Designing a minibinder against SsrA-binding protein

The target is SsrA-binding protein from Actinomycetota, with the sequence: MSDTNDRTVATNRRARHAFDLLDTWEAGLVLRGSEVKSLRDAKVQIAEAFGREEDGELWMVGLHISPYSMSGEGMGHDPDRPKKLLLHRAEIRRIVERMNLEGLTLVPLRLYFQGGNAKVEVALARGRKLHDKRQAITQREADREARRAMSRHRRR

The starting binder is: NSEELQKEYRRALKEFRRRFEEIEDLIEEAETKEELDEYEKRLKRLSKGHQEMFRYFMKRFKEAERQ

Computed backbone of the complex, before any changes:
Amino acid sequence: MSDTNDRTVATNRRARHAFDLLDTWEAGLVLRGSEVKSLRDAKVQIAEAFGREEDGELWMVGLHISPYSMSGEGMGHDPDRPKKLLLHRAEIRRIVERMNLEGLTLVPLRLYFQGGNAKVEVALARGRKLHDKRQAITQREADREARRAMSRHRRR
Amino acid sequence: NSEELQKEYRRALKEFRRRFEEIEDLIEEAETKEELDEYEKRLKRLSKGHQEMFRYFMKRFKEAERQ
């Protein structure tokens, strides 16, 4: 218990609600010093972030890290700049392949410190709302057809 | 300039969030599979647009660094 260096900074509770979560990976983040300072104060929003690919690398897009201890932007960093993910090249290729072939999205689940380094748990995800709605409509149509069949059966 | 580029990027991110939420609302209101098929297509187009927007801004950020 006492020997884990894991210190959670933010948890994306909406991700588990909004998505069906598939495979996950632990990734590093390439951050500036002012961004690390803001993270230590838990001044981060990860719920609206997505992973995107550019030139063979993966990035967290829409990951907001508040300015360090000052009002306004530009005090050490742009809060919304893309943050580079650190993953093995084979992992990147696999993630990108699945994003493209299966139409999946990459989302952050948890941002934490491990041994003084910022880490993010990322998952391949499928939208739950669309899936649930399609299932509900399918069920409604099945129920309607069953009621119509019973109405015909009761005909005199 | 870099400050203006960052503002454009931030605005683009906000616009994608707004569009995503609009499509999610349409999905919630859908009553037929045909509607859901259309909204799924819109989500895929939005995702591709977000990817293209990201590549565009990454190119612009790299160009600004060379100056």
């Amino acid at each position: 218990m006492s020997d884990t260096n894991d210190r959670t900074v933010a948890t994306n509770r909406r991700a588990r609600h909004a998505f069906d979560l598939l495979d996950t990976w632990e990734a590093g983040l390439v951050l500036r010093g002012s961004e690390v300072k803001s993270l230590r104060d838990a001044k981060v929003q990860i719920a609206e972030a997505f992973g995107r690919e550019e030139d063979g690398e993966l990035w967290m897009v829409g990951l907001h890290i508040s300015p360090y201890s000052m009002s306004g932007e530009g005090m050490g960093h742009d809060p919304d700049r893309p943050k580079k993910l650190l993953l093995h090249r084979a992992e990147i290729r696999r993630i990108v392949e699945r994003m493209n072939l299966e139409g999946l999205t990459l989302v952050p689940l948890r941002l934490y410190f491990q041994g003084g380094n910022a880490k993010v748990e990322v998952a391949l995800a499928r939208g739950r709302k669309l899936h649930d709605k399609r299932q509900a409509i399918t069920q409604r149509e099945a129920d309607r057809e069953a009621r119509r069949a019973m109405s015909r059966h009761r005909r005199r | 300039n870099s400050e203006e580029l960052q503002k454009e990027y931030r605005r683009a991110l906000k616009e994608f969030r707004r569009r995503f939420e609009e499509i999610e609302d349409l999905i919630e209101e859908a009553e037929t599979k045909e509607e859901l098929d259309e909204y799924e297509k819109r989500l895929k187009r939005l995702s591709k647009g977000h990817q293209e927007m990201f590549r565009y801004f990454m190119k612009r950020f790299k160009e600004a660094e060379r100056q």

All structures here are predicted, and every effect on binding is a computational judgment of the modelled interface, not a measurement.

The first candidate is A30V/F54Y. The binder's A30, in the loop between its two helices, makes a backbone hydrogen bond with target K133. F54, on the second helix, rests against the target's R52, E53, E54, W59, V61 and P82. The predicted effect is strongly negative, and no reliable complex emerges. Tyrosine's hydroxyl may fit poorly in that crowded patch, but the loop mutation could also be responsible.

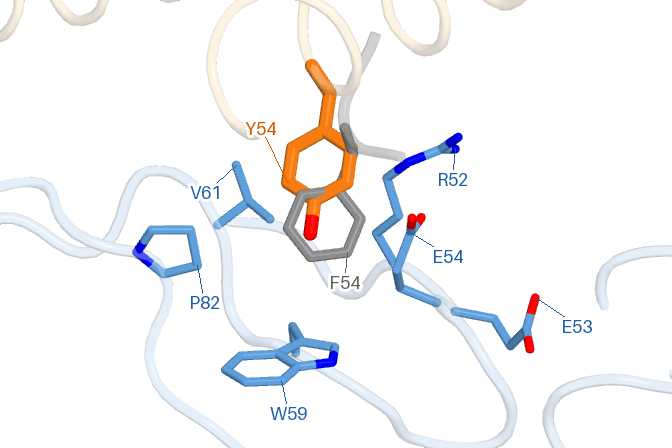
F54Y beside target R52, E54, W59, V61 and P82, with the old side chain gray, the new one orange and target residues blue. Throughout, dashed lines are the polar contacts of just the one model drawn; a bond that most other predictions lack is treated as absent in the text.

R17L/F54N changes the same phenylalanine along with R17, a first-helix residue that forms a salt bridge with target E48. This candidate is a much poorer predicted binder and cannot be placed with confidence. Leucine cannot pair with an acid, and small, polar asparagine probably covers little of the surface that the ring did.

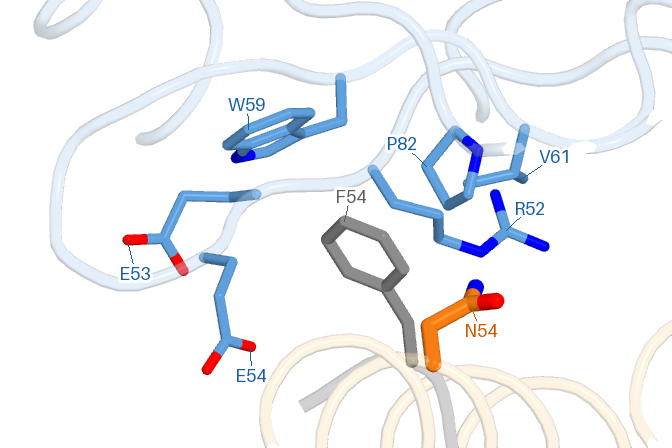
F54N with target R52, E54, W59, V61 and P82.

F54H/K62Q pairs another replacement of that ring with a change at K62, which bridges to target E54 from farther along the second helix. The predicted effect is negative. H54 still meets the target's W59, V61 and P82 but loses R52, E53 and E54, while Q62 finds no lasting partner. The binder's R55 also loses its salt bridge to target E53. New polar contacts with target R52 and R32 apparently do not compensate.

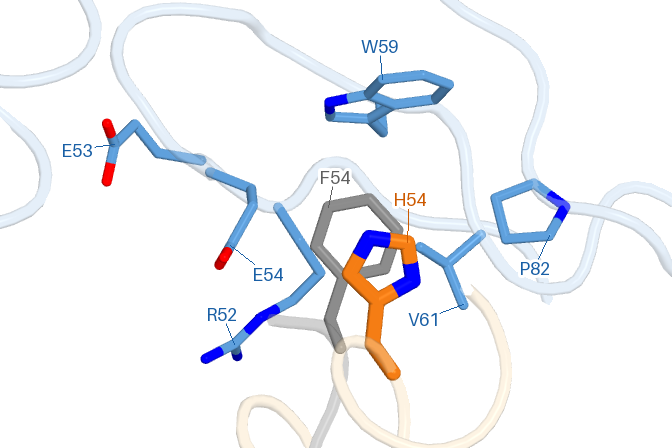
F54H among target R52, E54, W59, V61 and P82.

S47N/K62R alters that lysine and S47, a second-helix residue that only grazes target R52. The result is a better predicted binder, and it replaces the starting design as the parent. N47 hydrogen-bonds to target R52, and R62 preserves the bridge to target E54. Asparagine's extra reach and arginine's broad charged tip are both plausible reasons, and the pair does not separate them.

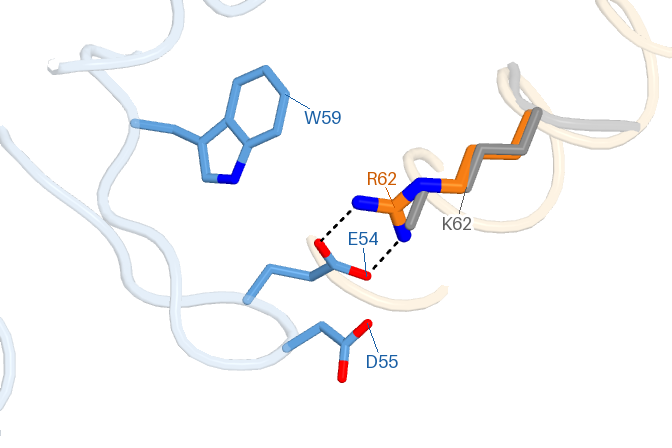
K62R near target E54, D55 and W59.

In E31P/M58E, the binder's loop residue E31 starts with a backbone hydrogen bond to target R140, and M58, a turn beyond F54, lies against the target's E54, W59 and P82. The predicted effect is strongly negative, leaving the binding mode uncertain. Proline may distort the loop, while glutamate brings charge to a largely nonpolar spot beside an acid.

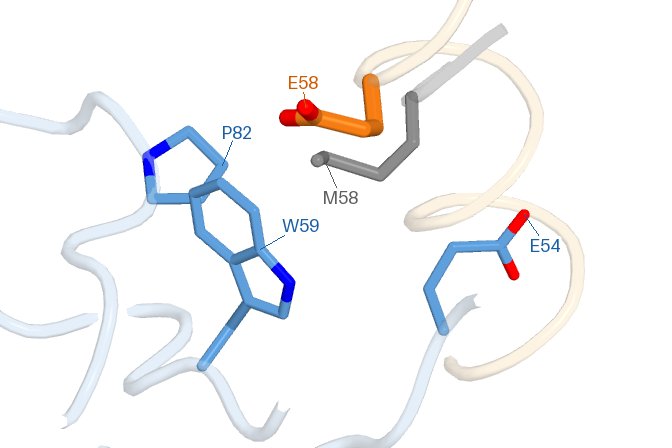
M58E next to target E54, W59 and P82.

Y9I/K33H changes Y9, which leans on target P82 from the first helix, and K33, which brushes target I137 and T138 from the start of the second. It is a far poorer predicted binder, with no dependable placement. The old contacts are modest and do not readily explain so large a drop.

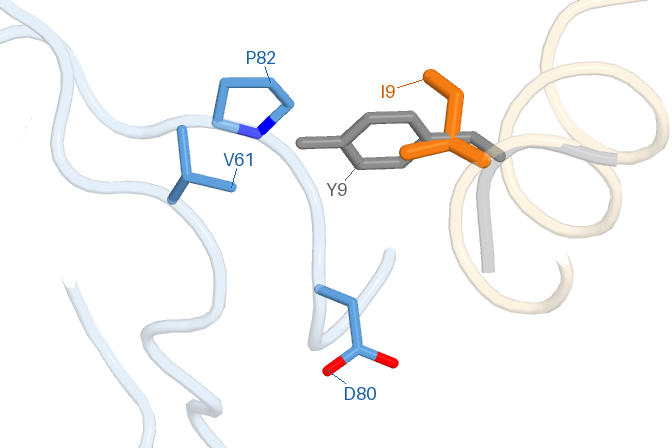
Y9I laid onto the parent's pose, with target V61, D80 and P82.

L13Y/M58E combines glutamate in place of M58, the neighbor of target W59 and P82, with a change at L13, a first-helix residue in slight contact with target V61 and D80. The predicted effect is strongly negative. Y13 reaches the target's F50, V61 and G62 and hydrogen-bonds to the backbone of E48, but the binder's E58 hardly meets W59 or P82. Both candidates containing M58E fare badly, which suggests that methionine's nonpolar packing matters, although neither tests it alone.

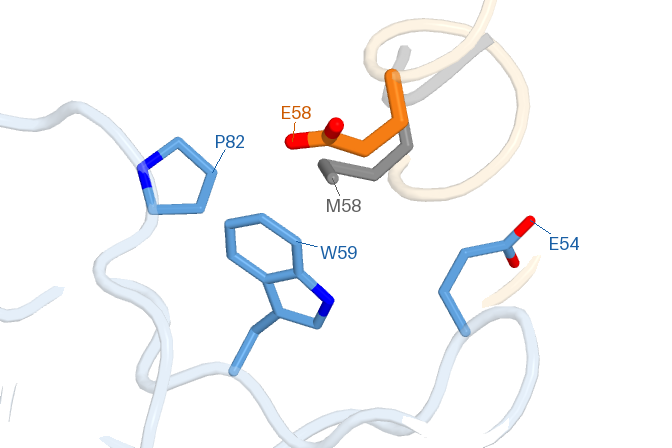
M58E alongside target E54, W59 and P82.

Next comes T32V/L36F. The binder's T32, in the loop, skims target I137 and R140, while L36 on the second helix nestles against the target's L130, K133, R134 and I137. This is a much poorer predicted binder, with no trustworthy complex. A rigid ring may be too bulky for leucine's place against the target helix, though the loop could also miss threonine's hydroxyl.

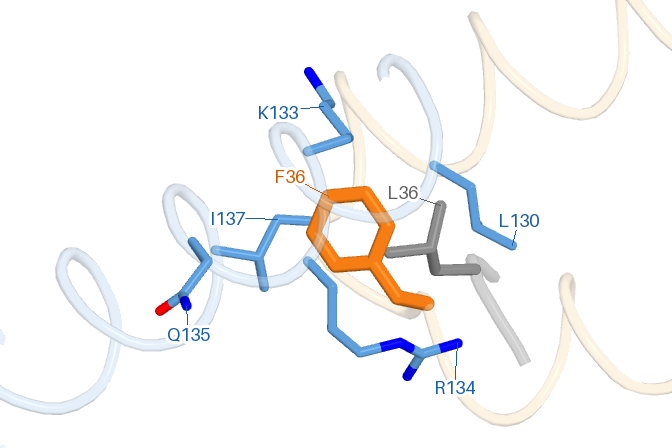
L36F laid onto the parent's pose, with target L130, K133, R134 and I137.

Y9E/R17K changes two first-helix residues, the tyrosine touching target P82 and the arginine paired with target E48. The predicted effect is positive, and this candidate becomes the parent. E9 still touches P82, while K17 has only a glancing contact with E48. Nearby, the binder's R10 gains a salt bridge to target D80, and L13 settles against target F50 and V61. The benefit may come from this reseating of the helix, even though a salt bridge to target K129 is lost.

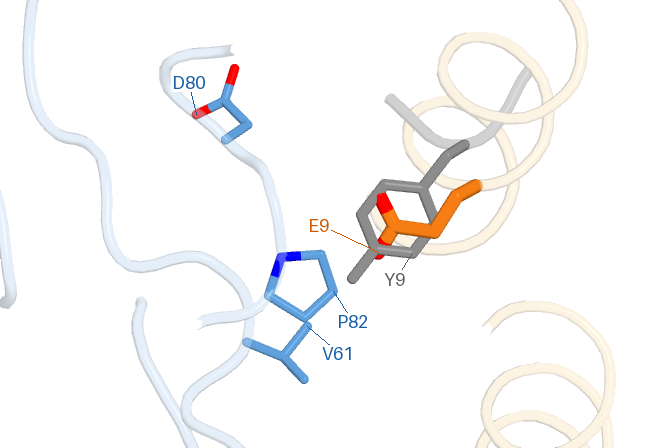
Y9E near target V61, D80 and P82.

E9Y/K33L restores tyrosine beside target P82 and replaces K33, which in this parent touches target T138 and forms a salt bridge with E141. The candidate is a poorer predicted binder. Y9 keeps the P82 contact, L33 lies against target R134 and I137 instead, and L13 loses target F50. The missing salt bridge or a reversal of the helix's reseating could account for the drop.

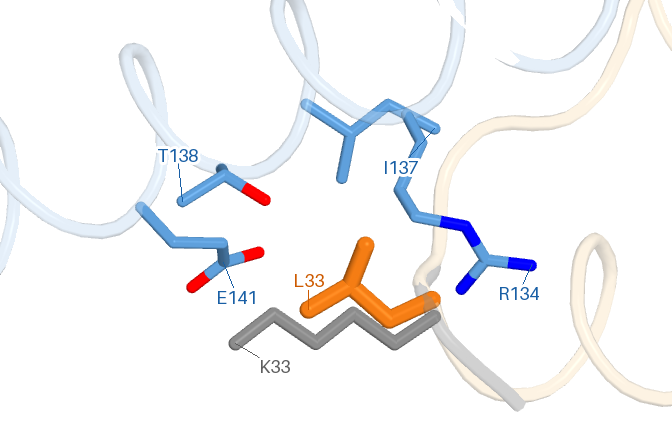
K33L with target R134, I137, T138 and E141.

Q6K/A30E changes Q6, a first-helix residue at the fringe of target D78, and A30, whose backbone bonds to target K133. Here the predicted effect is strongly negative, and no convincing arrangement appears. Both new charges look complementary to those target residues, so simple charge pairing does not explain the result.

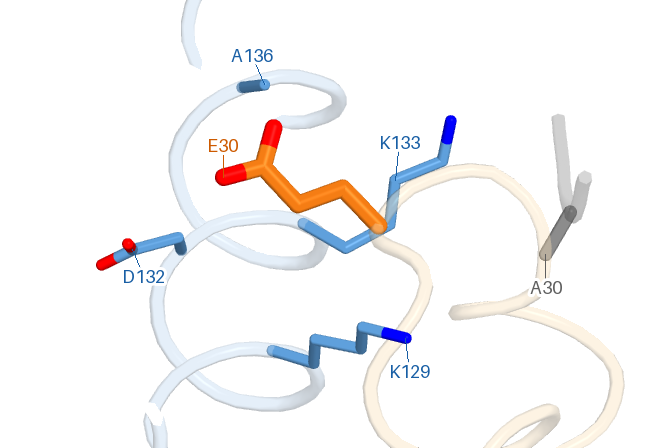
A30E laid onto the parent's pose, with target K129, D132, K133 and A136.

F54I/M58I replaces the two binder residues that share the target's E54, W59 and P82. It is a far poorer predicted binder and has no well-defined position on the target. Isoleucine is nonpolar but branches close to the backbone, so it probably reproduces neither phenylalanine's flat face nor methionine's flexible reach.

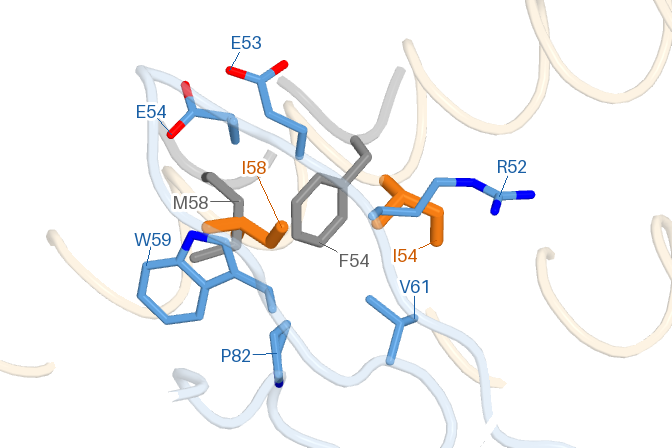
F54I/M58I with target R52, E54, W59, V61 and P82.

In I27V/N47M, the original isoleucine sits late in the first helix against target K129, L130 and K133, and the asparagine hydrogen-bonds to target R52. The predicted effect is negative. V27 keeps the same neighbors, whereas M47 gives up the hydrogen bond and touches target T105. That lost bond is a likely cost, though the smaller valine may also fit less snugly.

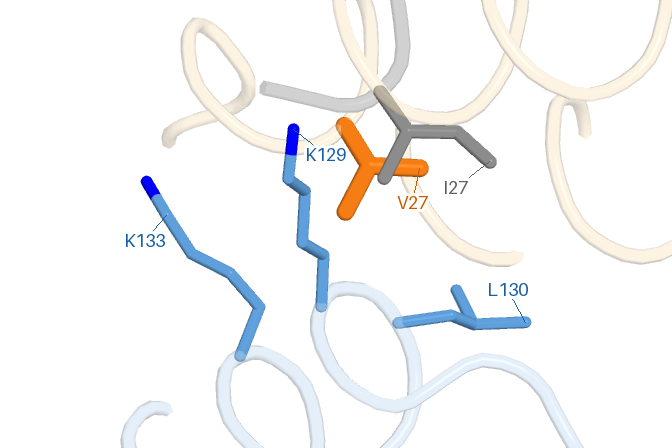
I27V against target K129, L130 and K133.

A30P/E65D changes the loop alanine bonded to target K133 and E65, a second-helix residue that just reaches target R32. This makes a much poorer predicted binder, with an unresolved binding mode. Since E65 contributes little contact, the likelier cause is proline, which restricts the backbone and has no amide hydrogen to donate.

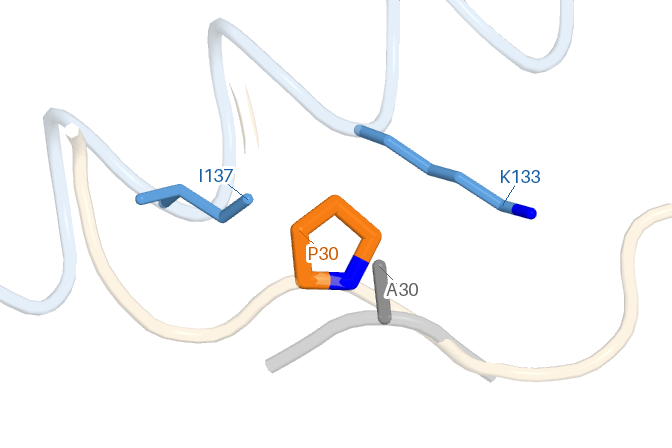
A30P beside target K133 and I137.

A30V/E31G alters adjacent loop residues that make backbone hydrogen bonds to target K133 and R140, respectively. The predicted effect is neutral, and the parent stays. Both bonds survive, as backbone contacts can when side chains change. The binder's K33 loses its bridge to target E141, while D25 gains one to target K129. Valine's acceptance here points toward F54Y as the problem in the first candidate, although glycine or the newer parent may help accommodate it.

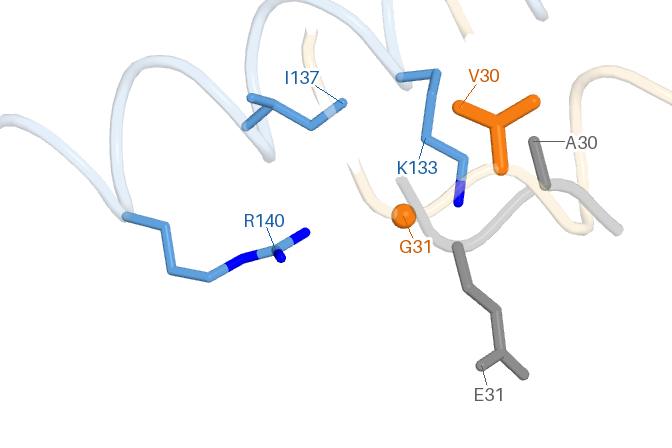
A30V/E31G with target K133, I137 and R140.

E29K/L36P changes E29, which ends the first helix and has no regular partner on the target, and L36, the leucine set against target L130, K133, R134 and I137. The predicted effect is strongly negative, and the complex cannot be modelled reliably. Proline probably both disrupts the second helix and removes leucine's packing, while the added lysine may be unwelcome near this basic stretch of the target.

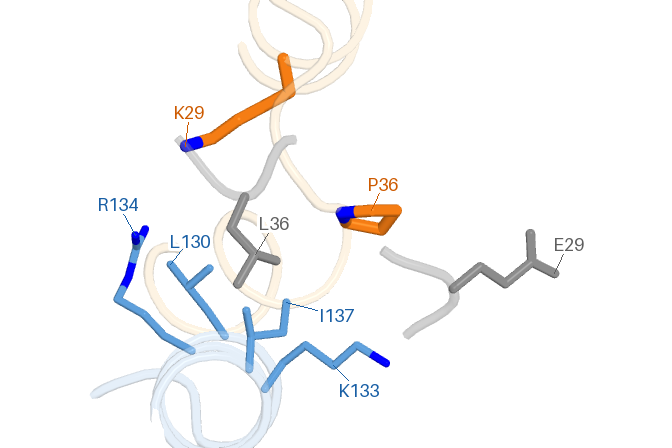
E29K/L36P laid onto the parent's pose, with target L130, K133, R134 and I137.

K48R/R55N lies wholly in the second helix, where K48 makes no persistent contact and R55 bridges to target E53 and touches target E54. As a predicted binder it is about level with the parent, which is retained. R48 also stays unengaged, and N55 only grazes the two acids. This salt bridge appears dispensable, perhaps because water competes well for exposed charges.

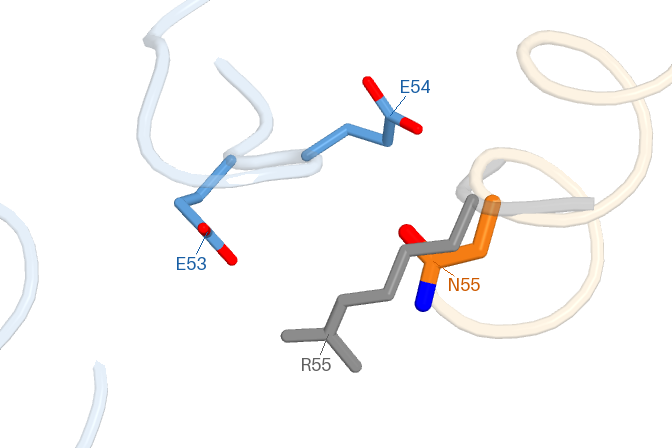
R55N near target E53 and E54.

Q51I/F54L replaces Q51, which touches target R52 and hydrogen-bonds to the backbone of target E53, and F54, the ring against target W59, V61 and P82. It is a far poorer predicted binder, lacking a credible placement. Isoleucine's side chain cannot hydrogen-bond, and leucine probably fills the ring's space incompletely.

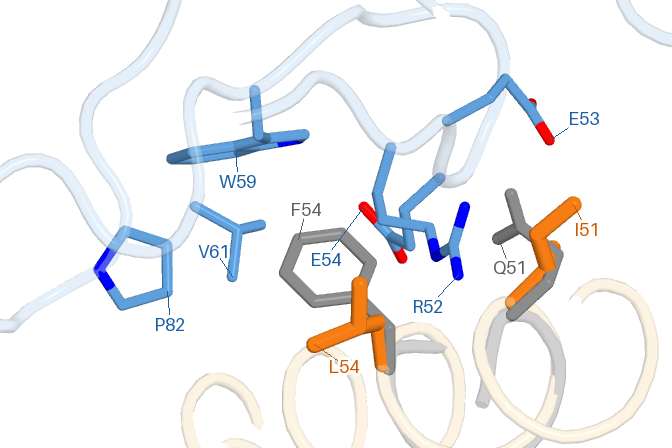
Q51I/F54L laid onto the parent's pose, with target R52, E53, W59, V61 and P82.

The best design overall carries Y9E/R17K/S47N/K62R. It is a far better predicted binder than the starting design, and its interface is modelled with confidence.

Its sequence is: NSEELQKEERRALKEFKRRFEEIEDLIEEAETKEELDEYEKRLKRLNKGHQEMFRYFMKRFREAERQ

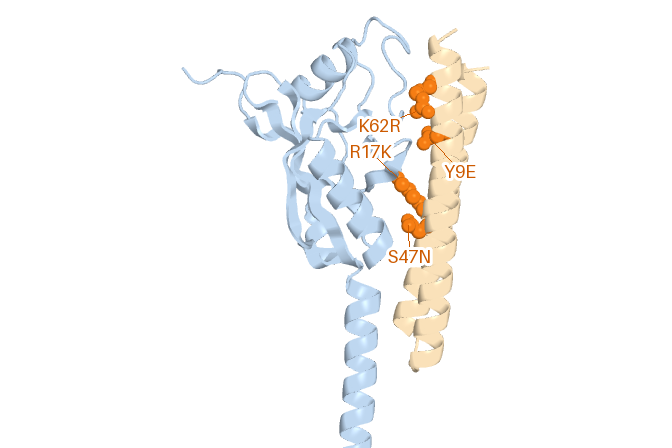
The final complex, with the target pale blue, the binder pale orange and side chains that differ from the start shown as orange spheres.

The predictions favor a binder that holds two regions of this target, though paired mutations make each position's role an inference. On the target's strands and neighboring loop, around W59, V61 and P82, they favor phenylalanine at binder position 54 and methionine at 58. Every candidate replacing either is a poorer predicted binder. Around this core, they favor hydrogen-bonding side chains at 47, 50 and 51 for target R52 and the E53 backbone, and a positive charge at 62 for target E54. On the binder's first helix, E9 and K17 are favored together, with L13 against target F50 and V61 and R10 paired with target D78 and D80.

Along the target's helix, the predictions favor aliphatic side chains at binder positions 27 and 36 against L130 and K133, acids at 37 and 40 for target R134, and lysine at 33 near target E141. The binder's loop should remain able to make backbone hydrogen bonds to target K133 and R140, while positions 48 and 55 appear more forgiving. The changes to avoid are proline in the loop or at 36, a bulky ring at 36, glutamate at 30 or 58, and replacing F54, even with another aromatic or nonpolar residue.